This site asks a small protein to satisfy several kinds of chemistry at once. Greasy patches built from aliphatic and aromatic side chains want nonpolar partners. Exposed backbone wants hydrogen bonds, and acidic and basic residues lie close enough together that a misplaced charge can meet its own kind. The target is the PrcB C-terminal domain-containing protein from Paracoccaceae, and the binder is a 69-residue minibinder. All structures here are computed models, and whether a swap helps, hurts or leaves binding alone is likewise a computed judgment, not a measurement.

Target sequence: MRHGPLILGCLLGLAGCSYEIPDFLGREGAGTGAYQLRPDPPPEPVAIPLRDAVVDQGLYGLILRVYGVAPTQGYYAGDLLAENGGEPDAAGVLAYQLVAVPPDVVEAVGPTRTREIEAALFIPALALKKVKTVRITGADQVRTLRLP

Starting binder sequence: EKIYFEISRDSDNAYTLYYYDDDGNRGRVQAFLDDGGDYVIASSFSVRDEKIYDEIRDLAVSKLKEFIQ

Predicted structure:
Amino acid sequence: MRHGPLILGCLLGLAGCSYEIPDFLGREGAGTGAYQLRPDPPPEPVAIPLRDAVVDQGLYGLILRVYGVAPTQGYYAGDLLAENGGEPDAAGVLAYQLVAVPPDVVEAVGPTRTREIEAALFIPALALKKVKTVRITGADQVRTLRLP
Amino acid sequence: EKIYFEISRDSDNAYTLYYYDDDGNRGRVQAFLDDGGDYVIASSFSVRDEKIYDEIRDLAVSKLKEFIQ
Repeated sequence: MRHGPLILGCLLGLAGCSYEIPDFLGREGAGTGAYQLRPDPPPEPVAIPLRDAVVDQGLYGLILRVYGVAPTQGYYAGDLLAENGGEPDAAGVLAYQLVAVPPDVVEAVGPTRTREIEAALFIPALALKKVKTVRITGADQVRTLRLP
Repeated sequence: EKIYFEISRDSDNAYTLYYYDDDGNRGRVQAFLDDGGDYVIASSFSVRDEKIYDEIRDLAVSKLKEFIQ
């Protein structure tokens, strides 16, 4: 936010510290931040519709970015769940599923903007040694990327 | 209102930020260093008001980039 002059004046009062974050990460912070995202055992993520996948060159590996559009607003925490324990199969296919955590309550469909989900991960060069293709499965389609 | 960030360094060249606020908006930003020295950003947010979606996302991205500095 912080801050910024957005809303956050931030971080004022109550706990508006903000911005600074509780770098609670640095300090697990009793899990306050994470707790607010998922106050109870988190809902299981579910597959969402897939729209695109791209690869960028990372430092000593590849950065896989995958874009989806959830069926309604309220989805969050997009993720790529590895299949086969994160290892390629005998045909050299490294497979992921695009998922996101669904909303707690029934939500309106919402404009596309409110349903956009990106997820990314880094694949180290060593992990790519036996990989010929990367397959990403969404709720509605599969995208296959051939590696050079 | 109040905004909270949780930031972690997942590796030497990868970072994750979680965002949440008192209005129930939530999100996550990931950053990975590419081979050109720039960070590739991916984000997903649960923000029901599209009029403030970009504002919230941009705030979170900016915060993560500041942390990486």

The binder lays strands 3 and 4 and its first helix across the site. In the starting model, binder Phe32 fills a greasy patch of target Ile63, Ala120, Leu121 and Phe122. Binder Val40 lies against target Asp56, Ile63 and Arg65, and binder Arg48 forms a salt bridge with target Glu107. Binder Arg57, by contrast, sits near target Arg113, a like charge. This design is the first template; a swap enters the template only when it is predicted to improve binding.

## Trial 1: positions 2, 4 and 43

The swaps are lysine 2 to alanine, tyrosine 4 to histidine and serine 43 to threonine. Lys2 and Tyr4, near the binder's start, have no lasting target contact. Ser43, on strand 4, hydrogen-bonds through its backbone to target Glu118.

Predicted affinity holds steady, and the template stays as it is. Thr43 keeps the backbone bonds, while Ala2 and His4 still touch nothing lasting. The likely reason is that the threonine side chain leaves those backbone contacts undisturbed.

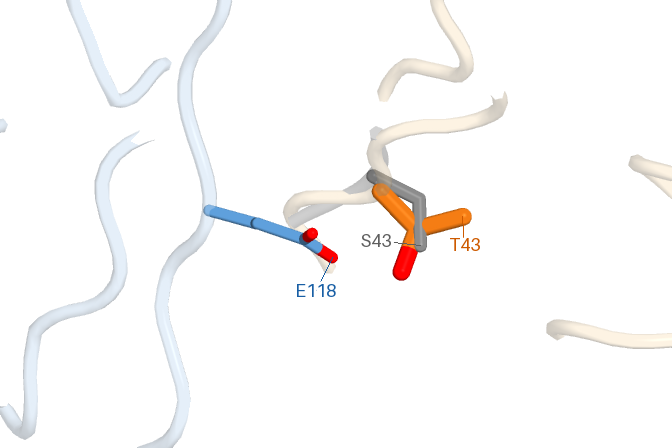
Serine 43 to threonine beside target Glu118, with the old side chain gray, the new one orange and target residues blue. In every panel, a dashed line is a polar contact in that particular model; the text follows the consensus of the predictions, so the two can differ.

## Trial 2: positions 2, 4 and 50

Here lysine 2 becomes arginine, tyrosine 4 becomes leucine and glutamate 50 becomes aspartate. Only Glu50, at the start of the helix, has a settled contact, with target Pro111.

No predicted change follows, so none of the three is carried forward. Arg2 now meets target Gly33, Leu4 meets target Phe24 and Ala34, and Asp50 keeps Pro111. Binder Glu6 also gains a salt bridge with target Arg38. The contacts do not explain why these additions bring no benefit.

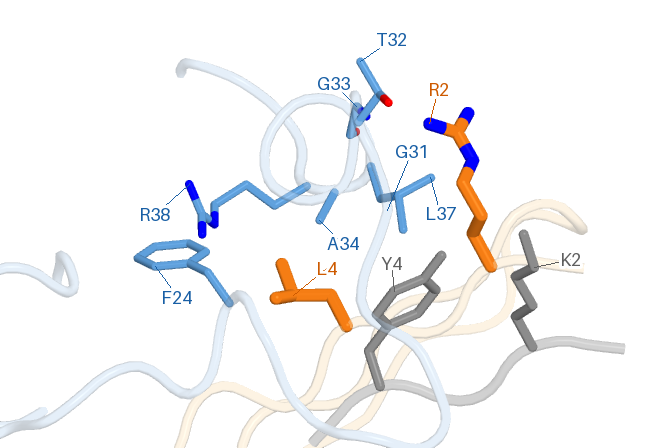
Lysine 2 to arginine and tyrosine 4 to leucine, near target Phe24, Gly33, Ala34, Leu37 and Arg38.

## Trial 3: position 44

The single swap is serine 44 to leucine, on strand 4. The serine side chain hydrogen-bonds to the backbone of target Gly78 and rests against target Ile117.

This is a large predicted loss, and the template keeps serine. The modelling no longer places the complex reliably, so there are no new contacts to read. Leucine is bulkier and cannot hydrogen-bond through its side chain, which probably suits this spot poorly.

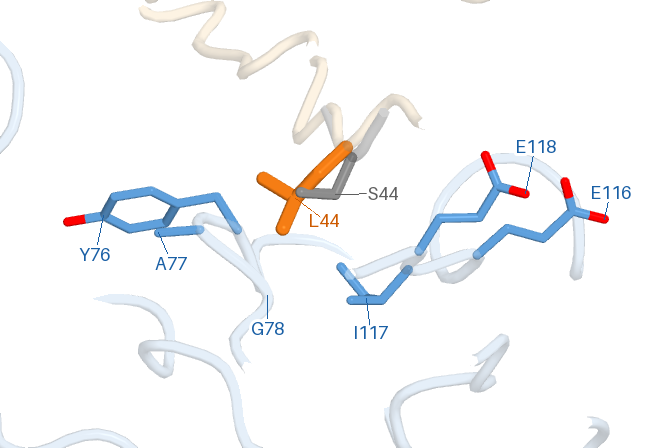
Serine 44 to leucine, laid onto the earlier design's pose, near target Tyr76, Ala77, Gly78 and Ile117.

## Trial 4: positions 53, 55 and 63

Three helix swaps come together: tyrosine 53 to glutamine, glutamate 55 to tyrosine and lysine 63 to glycine. Tyr53 covers target Arg113 and Thr114, Glu55 lies against target Leu6, and Lys63 is free of the target.

Predicted affinity falls sharply, and the template is unchanged. Gln53 only grazes Arg113 and Thr114, Tyr55 loses Leu6, and Gly63 brushes target Ile21. The loss may stem partly from glutamine lacking tyrosine's broad aromatic ring, though the trial cannot separate the three.

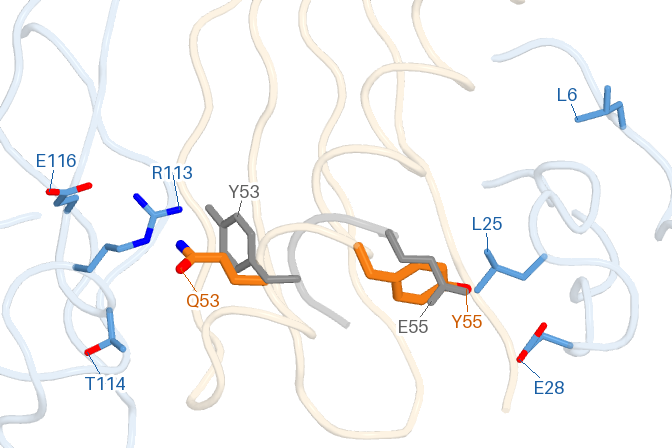
Tyrosine 53 to glutamine and glutamate 55 to tyrosine, near target Leu6, Arg113 and Thr114.

## Trial 5: positions 6, 59 and 63

The swaps are glutamate 6 to aspartate, leucine 59 to tyrosine and lysine 63 to proline. Glu6, on strand 1, touches target Gly33 and Ala34 and hydrogen-bonds to Ala34's backbone. Leu59 makes a light contact with target Leu8; Lys63 makes none.

Together they are predicted to impair binding severely, and the template stands. Asp6 merely brushes target Glu28, Tyr59 loses Leu8, and binder Arg28, Ser44 and Ser46 each lose a contact. Aspartate's shorter side chain may not reach where glutamate did, but the blame remains shared.

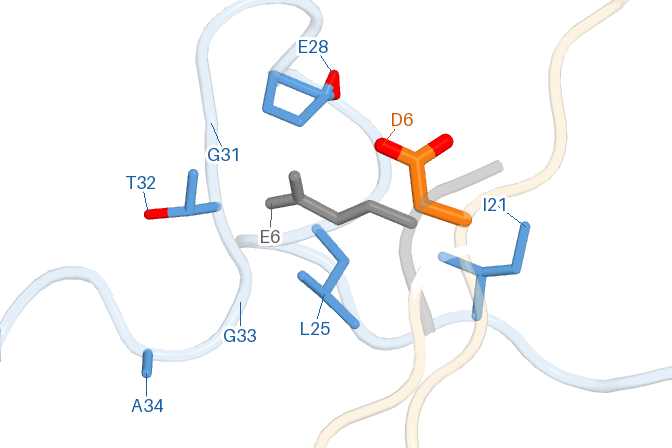
Glutamate 6 to aspartate, near target Glu28, Gly33 and Ala34.

## Trial 6: positions 32, 46 and 50

Phenylalanine 32 goes to arginine, serine 46 to alanine and glutamate 50 to aspartate. Phe32, on strand 3, fills the patch of target Ile63, Ala120, Leu121 and Phe122. Ser46 touches target Gly74 and Tyr76, and Glu50 touches target Pro111.

The result is a steep predicted loss, with nothing carried forward. No trustworthy placement emerges, so the new contacts are unknown. A charged arginine facing a nonpolar patch is a plausible cause, although the trial does not isolate it.

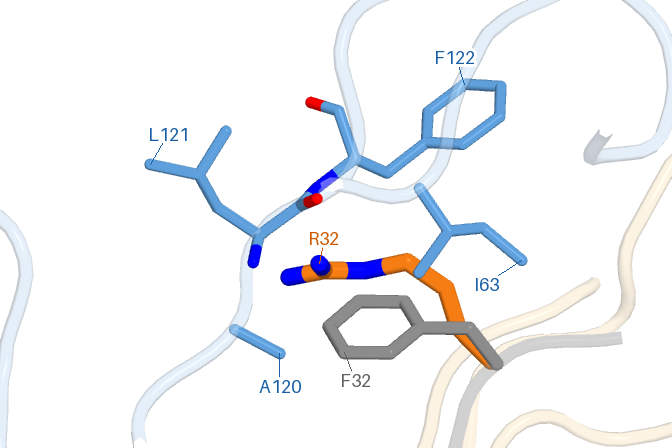
Phenylalanine 32 to arginine, laid onto the earlier design's pose, near target Ile63, Ala120, Leu121 and Phe122.

## Trial 7: positions 3, 5 and 6

Strand 1 takes isoleucine 3 to methionine, phenylalanine 5 to methionine and glutamate 6 to tryptophan. Ile3 rests on target Leu8, Phe5 lightly meets target Tyr19 and Ile21, and Glu6 holds target Gly33 and Ala34.

Predicted affinity decreases, and the template does not move. Met3 shifts to a faint contact with Tyr19, Met5 has none, and Trp6 covers target Ile21 and Arg38. Tryptophan gains surface but gives up glutamate's negative charge, which may matter beside Arg38.

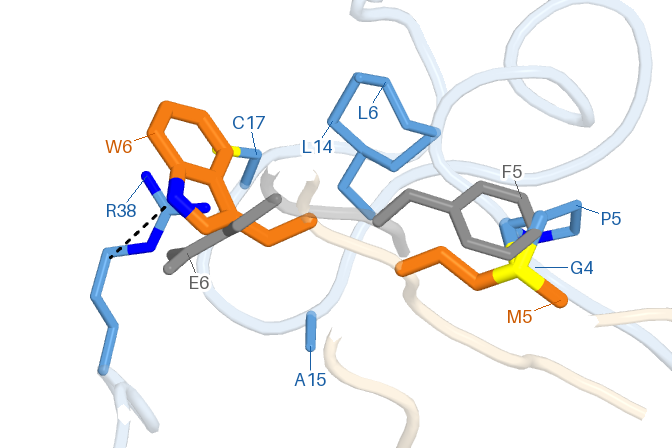
Phenylalanine 5 to methionine and glutamate 6 to tryptophan, near target Leu6 and Arg38.

## Trial 8: positions 2, 30 and 42

The swaps are lysine 2 to alanine, glutamine 30 to arginine and alanine 42 to glycine. Gln30, on strand 3, hydrogen-bonds to the backbone of target Ala120 and touches that residue. Ala42, on strand 4, rests against target Glu118; Lys2 is idle.

A large predicted loss follows, and the template is kept. The complex cannot be placed with confidence, so no contact explains the result. Glycine does remove the small side chain that met Glu118, but neither it nor Arg30 can be judged alone here.

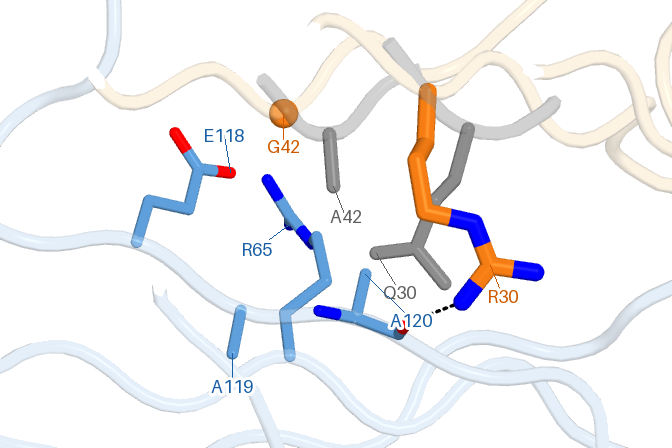
Glutamine 30 to arginine and alanine 42 to glycine, near target Arg65, Glu118, Ala119 and Ala120.

## Trial 9: positions 33, 41 and 50

Leucine 33 becomes phenylalanine, isoleucine 41 becomes methionine and glutamate 50 becomes aspartate. Leu33 lightly touches target Gly58, Leu59 and Ile63; Ile41 lightly touches target Arg65 and Glu118; Glu50 meets target Pro111.

Binding is predicted to weaken greatly, so the template remains. Phe33 loses its contacts and Met41 keeps only Glu118, while Asp50 adds target Thr114 to Pro111. Nearby, binder Asp35 loses its backbone pairing with target Gln57. Phenylalanine's extra bulk may fit badly, but the three swaps are not separated.

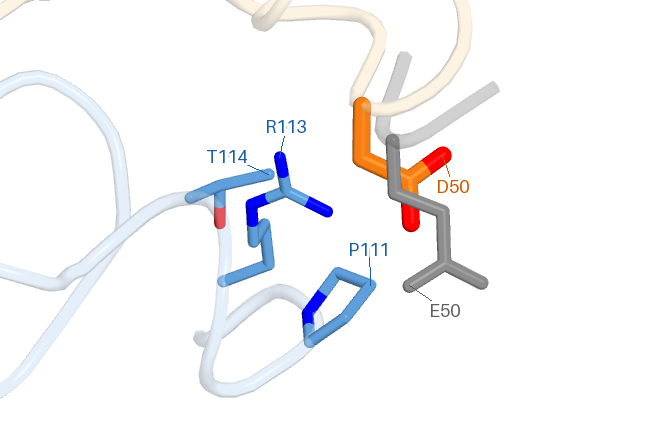
Glutamate 50 to aspartate, near target Pro111, Arg113 and Thr114.

## Trial 10: position 26

The one swap is arginine 26 to lysine, on strand 3. Arg26 hydrogen-bonds to the backbone of target Leu37 and to target Tyr76, and also lies against Tyr76.

Predicted affinity rises, and Lys26 joins the template. Lysine keeps the Tyr76 contact but loses both hydrogen bonds, so its own contacts do not explain the gain. Elsewhere, binder Glu6 forms a salt bridge with target Arg38 and Ala42 reaches target Ala119; that new pairing of opposite charges may help.

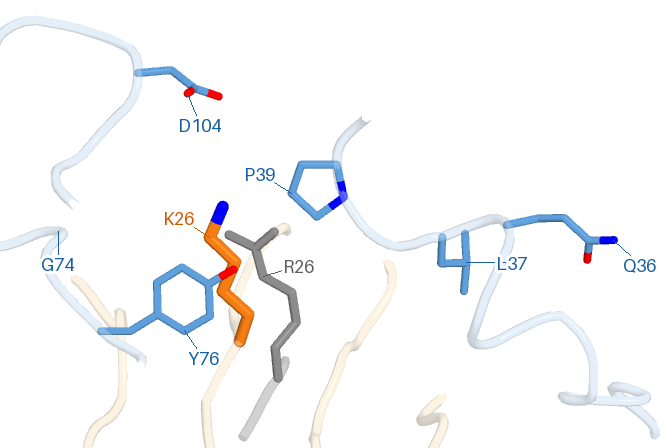
Arginine 26 to lysine, near target Leu37, Gly74 and Tyr76.

## Trial 11: position 2

Lysine 2 is swapped to serine. In the present template the lysine still has no lasting target contact, while neighboring binder Tyr4 now touches target Leu37.

The swap brings a predicted loss, and lysine stays. Ser2 also touches nothing lasting, but Tyr4 loses Leu37. That lost nonpolar contact may contribute; position 2 itself offers no direct explanation.

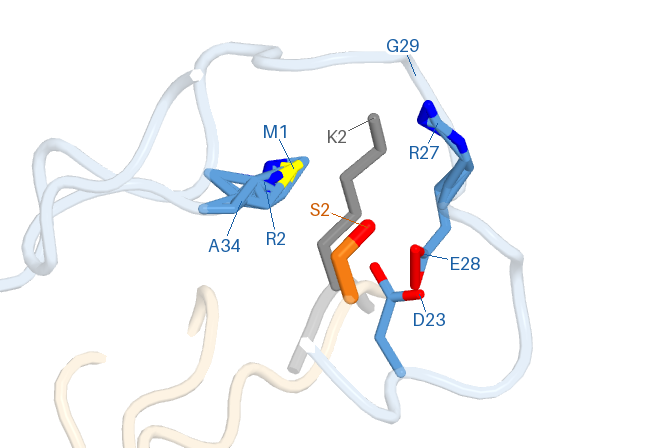
Lysine 2 to serine, near target Asp23, Glu28 and Ala34.

## Trial 12: position 5

Phenylalanine 5 is swapped to isoleucine on strand 1. The phenylalanine makes only a light contact with target Ile21.

The change is predicted to impair binding, so the template retains phenylalanine. Ile5 has no settled contact. Its smaller, nonaromatic side chain probably covers less of this nonpolar neighbor.

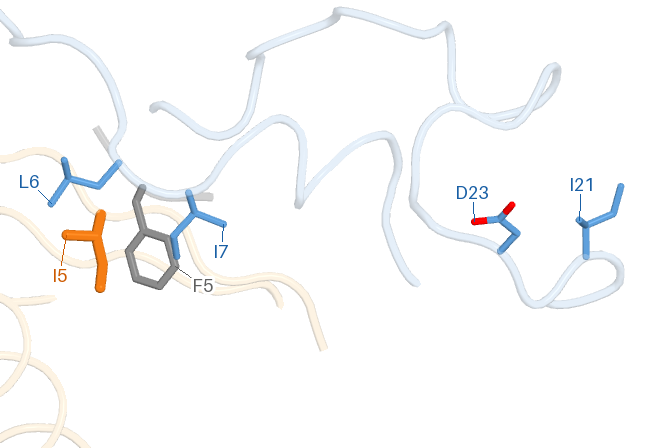
Phenylalanine 5 to isoleucine, near target Leu6, Ile7, Ile21 and Asp23.

## Trial 13: position 2

Lysine 2 is tried as asparagine. As before, the lysine makes no lasting contact with the target.

Predicted affinity falls, and the template is unaltered. Asn2 is equally free of the target, while binder Tyr20 loses its contact with target Arg38. Whether that distant change causes the loss is unclear.

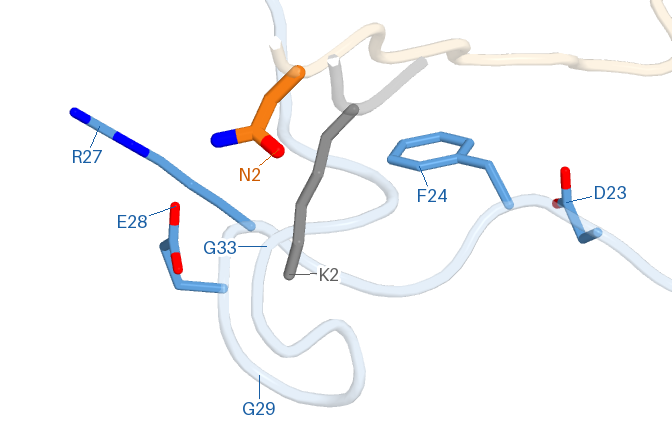
Lysine 2 to asparagine, near target Asp23, Phe24, Glu28 and Gly33.

## Trial 14: positions 43, 46 and 57

The swaps are serine 43 to alanine, serine 46 to alanine and arginine 57 to tyrosine. Ser43 makes backbone hydrogen bonds to target Glu118. Ser46 touches target Gly74 and Tyr76 and hydrogen-bonds to Gly74's backbone. Arg57, on the helix, sits near target Arg113.

The trio gives a predicted gain, and all three enter the template. Ala43 keeps one backbone bond to Glu118, though the backbone-to-backbone pairing goes. Ala46 keeps both neighbors without the hydrogen bond, and Tyr57 touches and hydrogen-bonds to Glu118. Removing a like charge from beside Arg113 probably helps, but credit belongs to the set.

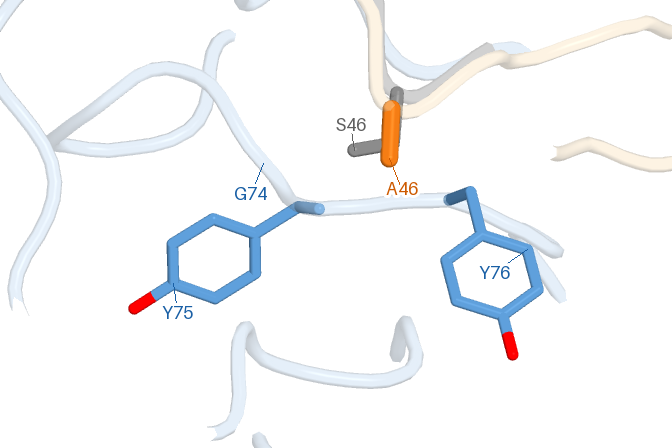
Serine 46 to alanine, near target Gly74, Tyr75 and Tyr76.

## Trial 15: positions 30, 36 and 40

Glutamine 30 goes to arginine, glycine 36 to lysine and valine 40 to isoleucine. Gln30 lightly touches target Gly78 and Ala120, loop residue Gly36 touches nothing lasting, and Val40 covers target Ile63 and Arg65.

Predicted affinity increases, and the template takes all three. Arg30 forms a salt bridge with target Asp79, Lys36 remains free, and Ile40 adds target Asp56 to its neighbors. The new attraction between opposite charges is a likely contributor, though the swaps arrive together.

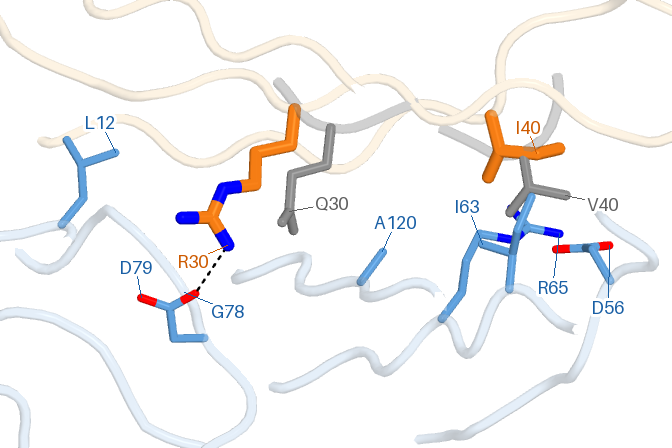
Glutamine 30 to arginine and valine 40 to isoleucine, near target Asp56, Ile63, Arg65 and Asp79.

## Trial 16: position 43

Alanine 43 is swapped back to serine within the present template. The alanine makes a backbone hydrogen bond to target Glu118.

This yields a predicted loss, and alanine remains. Ser43 regains the backbone-to-backbone pairing, yet binder Ala42 loses target Ala120, and Tyr53 loses target Thr114 and its hydrogen bond to the backbone of target Glu116. Those neighboring losses probably outweigh the regained bond.

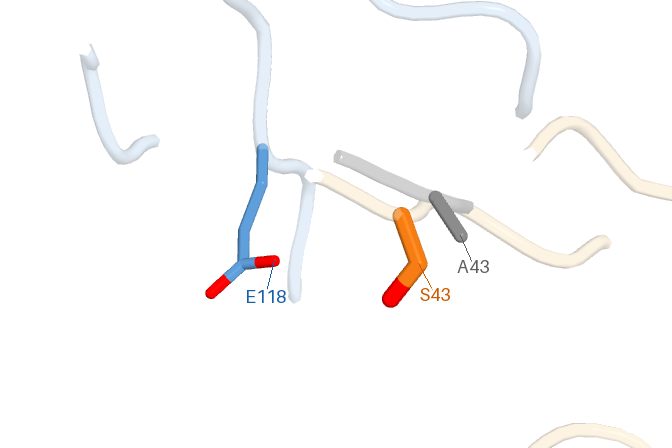
Alanine 43 to serine, beside target Glu118.

## Trial 17: position 4

Tyrosine 4 is swapped to phenylalanine on strand 1. The tyrosine rests against target Leu37.

Predicted affinity is essentially unchanged, so tyrosine stays in the template. Phe4 keeps Leu37 and adds target Gly33 and Ala34, while binder Tyr20 loses Leu37. Both side chains are aromatic, and the hydroxyl is probably of little importance here.

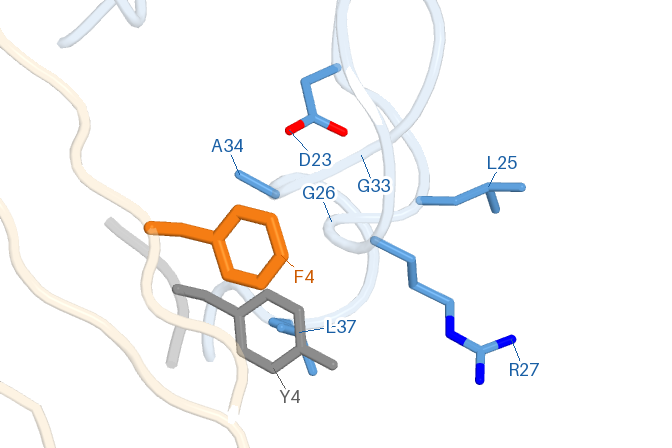
Tyrosine 4 to phenylalanine, near target Gly33, Ala34 and Leu37.

## Trial 18: positions 33, 42 and 48

The swaps are leucine 33 to arginine, alanine 42 to isoleucine and arginine 48 to threonine. Leu33 covers target Leu59; Ala42 meets target Glu118, Ala119 and Ala120; Arg48 touches target Gln73 and forms a salt bridge with target Glu107.

A heavy predicted loss results, and the template is untouched. Arg33 has only faint contacts, Ile42 adds target Arg65, and Thr48 touches nothing lasting. Uncharged threonine cannot replace the salt bridge, a probable part of the loss, though not an isolated one.

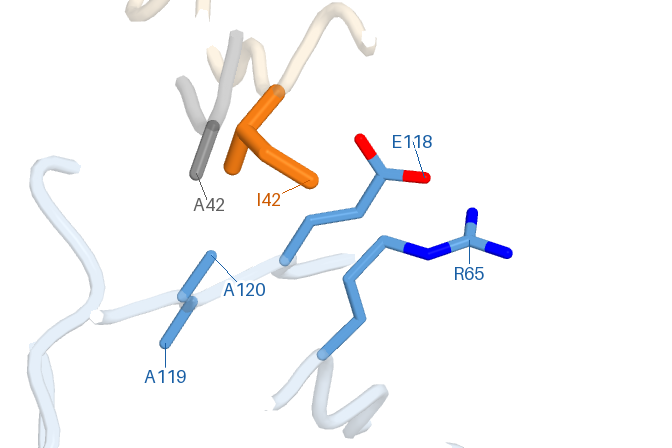
Alanine 42 to isoleucine, near target Arg65, Glu118, Ala119 and Ala120.

## Trial 19: positions 16, 40 and 47

Threonine 16 becomes asparagine, isoleucine 40 becomes leucine and valine 47 becomes leucine. Thr16 is free of the target, Ile40 covers target Asp56, Ile63 and Arg65, and Val47 lightly touches target Gln73 and Thr114.

Predicted affinity drops markedly, and the template holds. Leu40 loses Arg65, Leu47 loses both light contacts, and Asn16 gains none. Binder Arg30 also loses its salt bridge with target Asp79, a plausible part of the cost, but no single swap can be blamed.

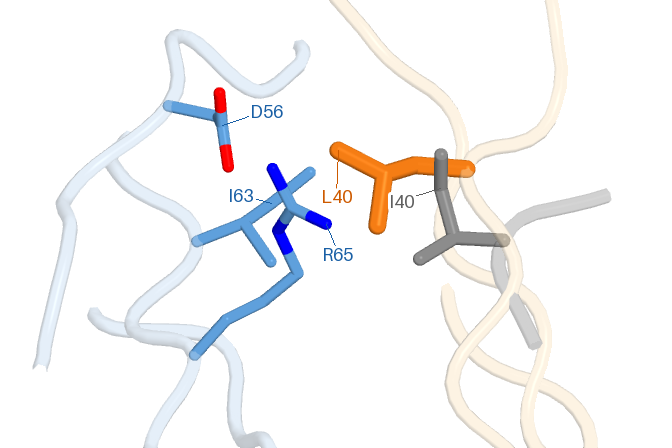
Isoleucine 40 to leucine, near target Asp56, Ile63 and Arg65.

## The best design

The overall best is the template formed in trial 15. It carries Lys26, Arg30, Lys36, Ile40, Ala43, Ala46 and Tyr57, and shows a large predicted gain over the starting design.

Final binder sequence: EKIYFEISRDSDNAYTLYYYDDDGNKGRVRAFLDDKGDYIIAASFAVRDEKIYDEIYDLAVSKLKEFIQ

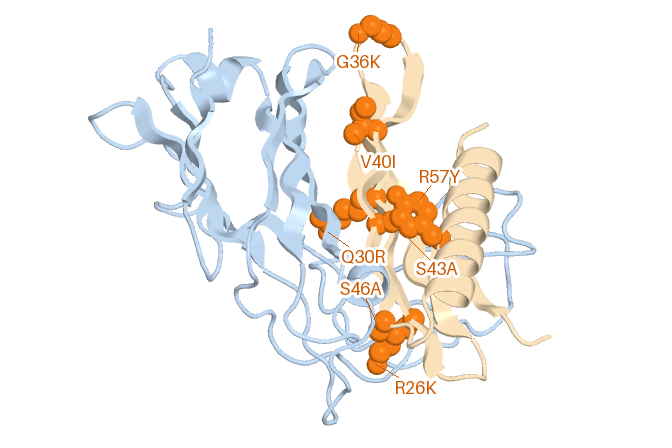
The whole final complex, with the target pale blue, the binder pale orange and the side chains that differ from the start as orange spheres.

## What this target wants from a binder

The predictions favor a nonpolar center. Phe32 fills the patch around target Ile63, Ala120, Leu121 and Phe122, and Ile40 covers Ile63 beside it. Leu33 is best left aliphatic: phenylalanine and arginine both appear in losing sets. Small Ala42 suits its place near target Glu118, Ala119 and Ala120, since glycine and isoleucine each arrive with losses, though never alone.

Around that center, charges should meet their opposites. Arg30 with target Asp79, Arg48 with Glu107, Asp54 with Arg113 and Glu6 with Arg38 are the pairings to preserve. At position 57, tyrosine near Glu118 looks preferable to an arginine near Arg113, but its benefit comes from a shared trial.

On strand 4, the predictions favor serine at 44, where leucine alone is costly, and alanine at 43, where a return to serine alone is unfavorable. Alanine at 46 is accepted within a winning set. On the helix, Tyr53 is worth keeping for its contacts with target Arg113 and Thr114.

Lysine at 26 is favored over arginine, although the contacts do not fully say why. Position 4 tolerates several side chains, and phenylalanine is the safer choice at 5. Lysine 2 deserves caution: serine and asparagine each lose alone despite its lack of direct contact. Above all, avoid placing charge against the nonpolar center, bulk at 44, or like charges beside Arg113.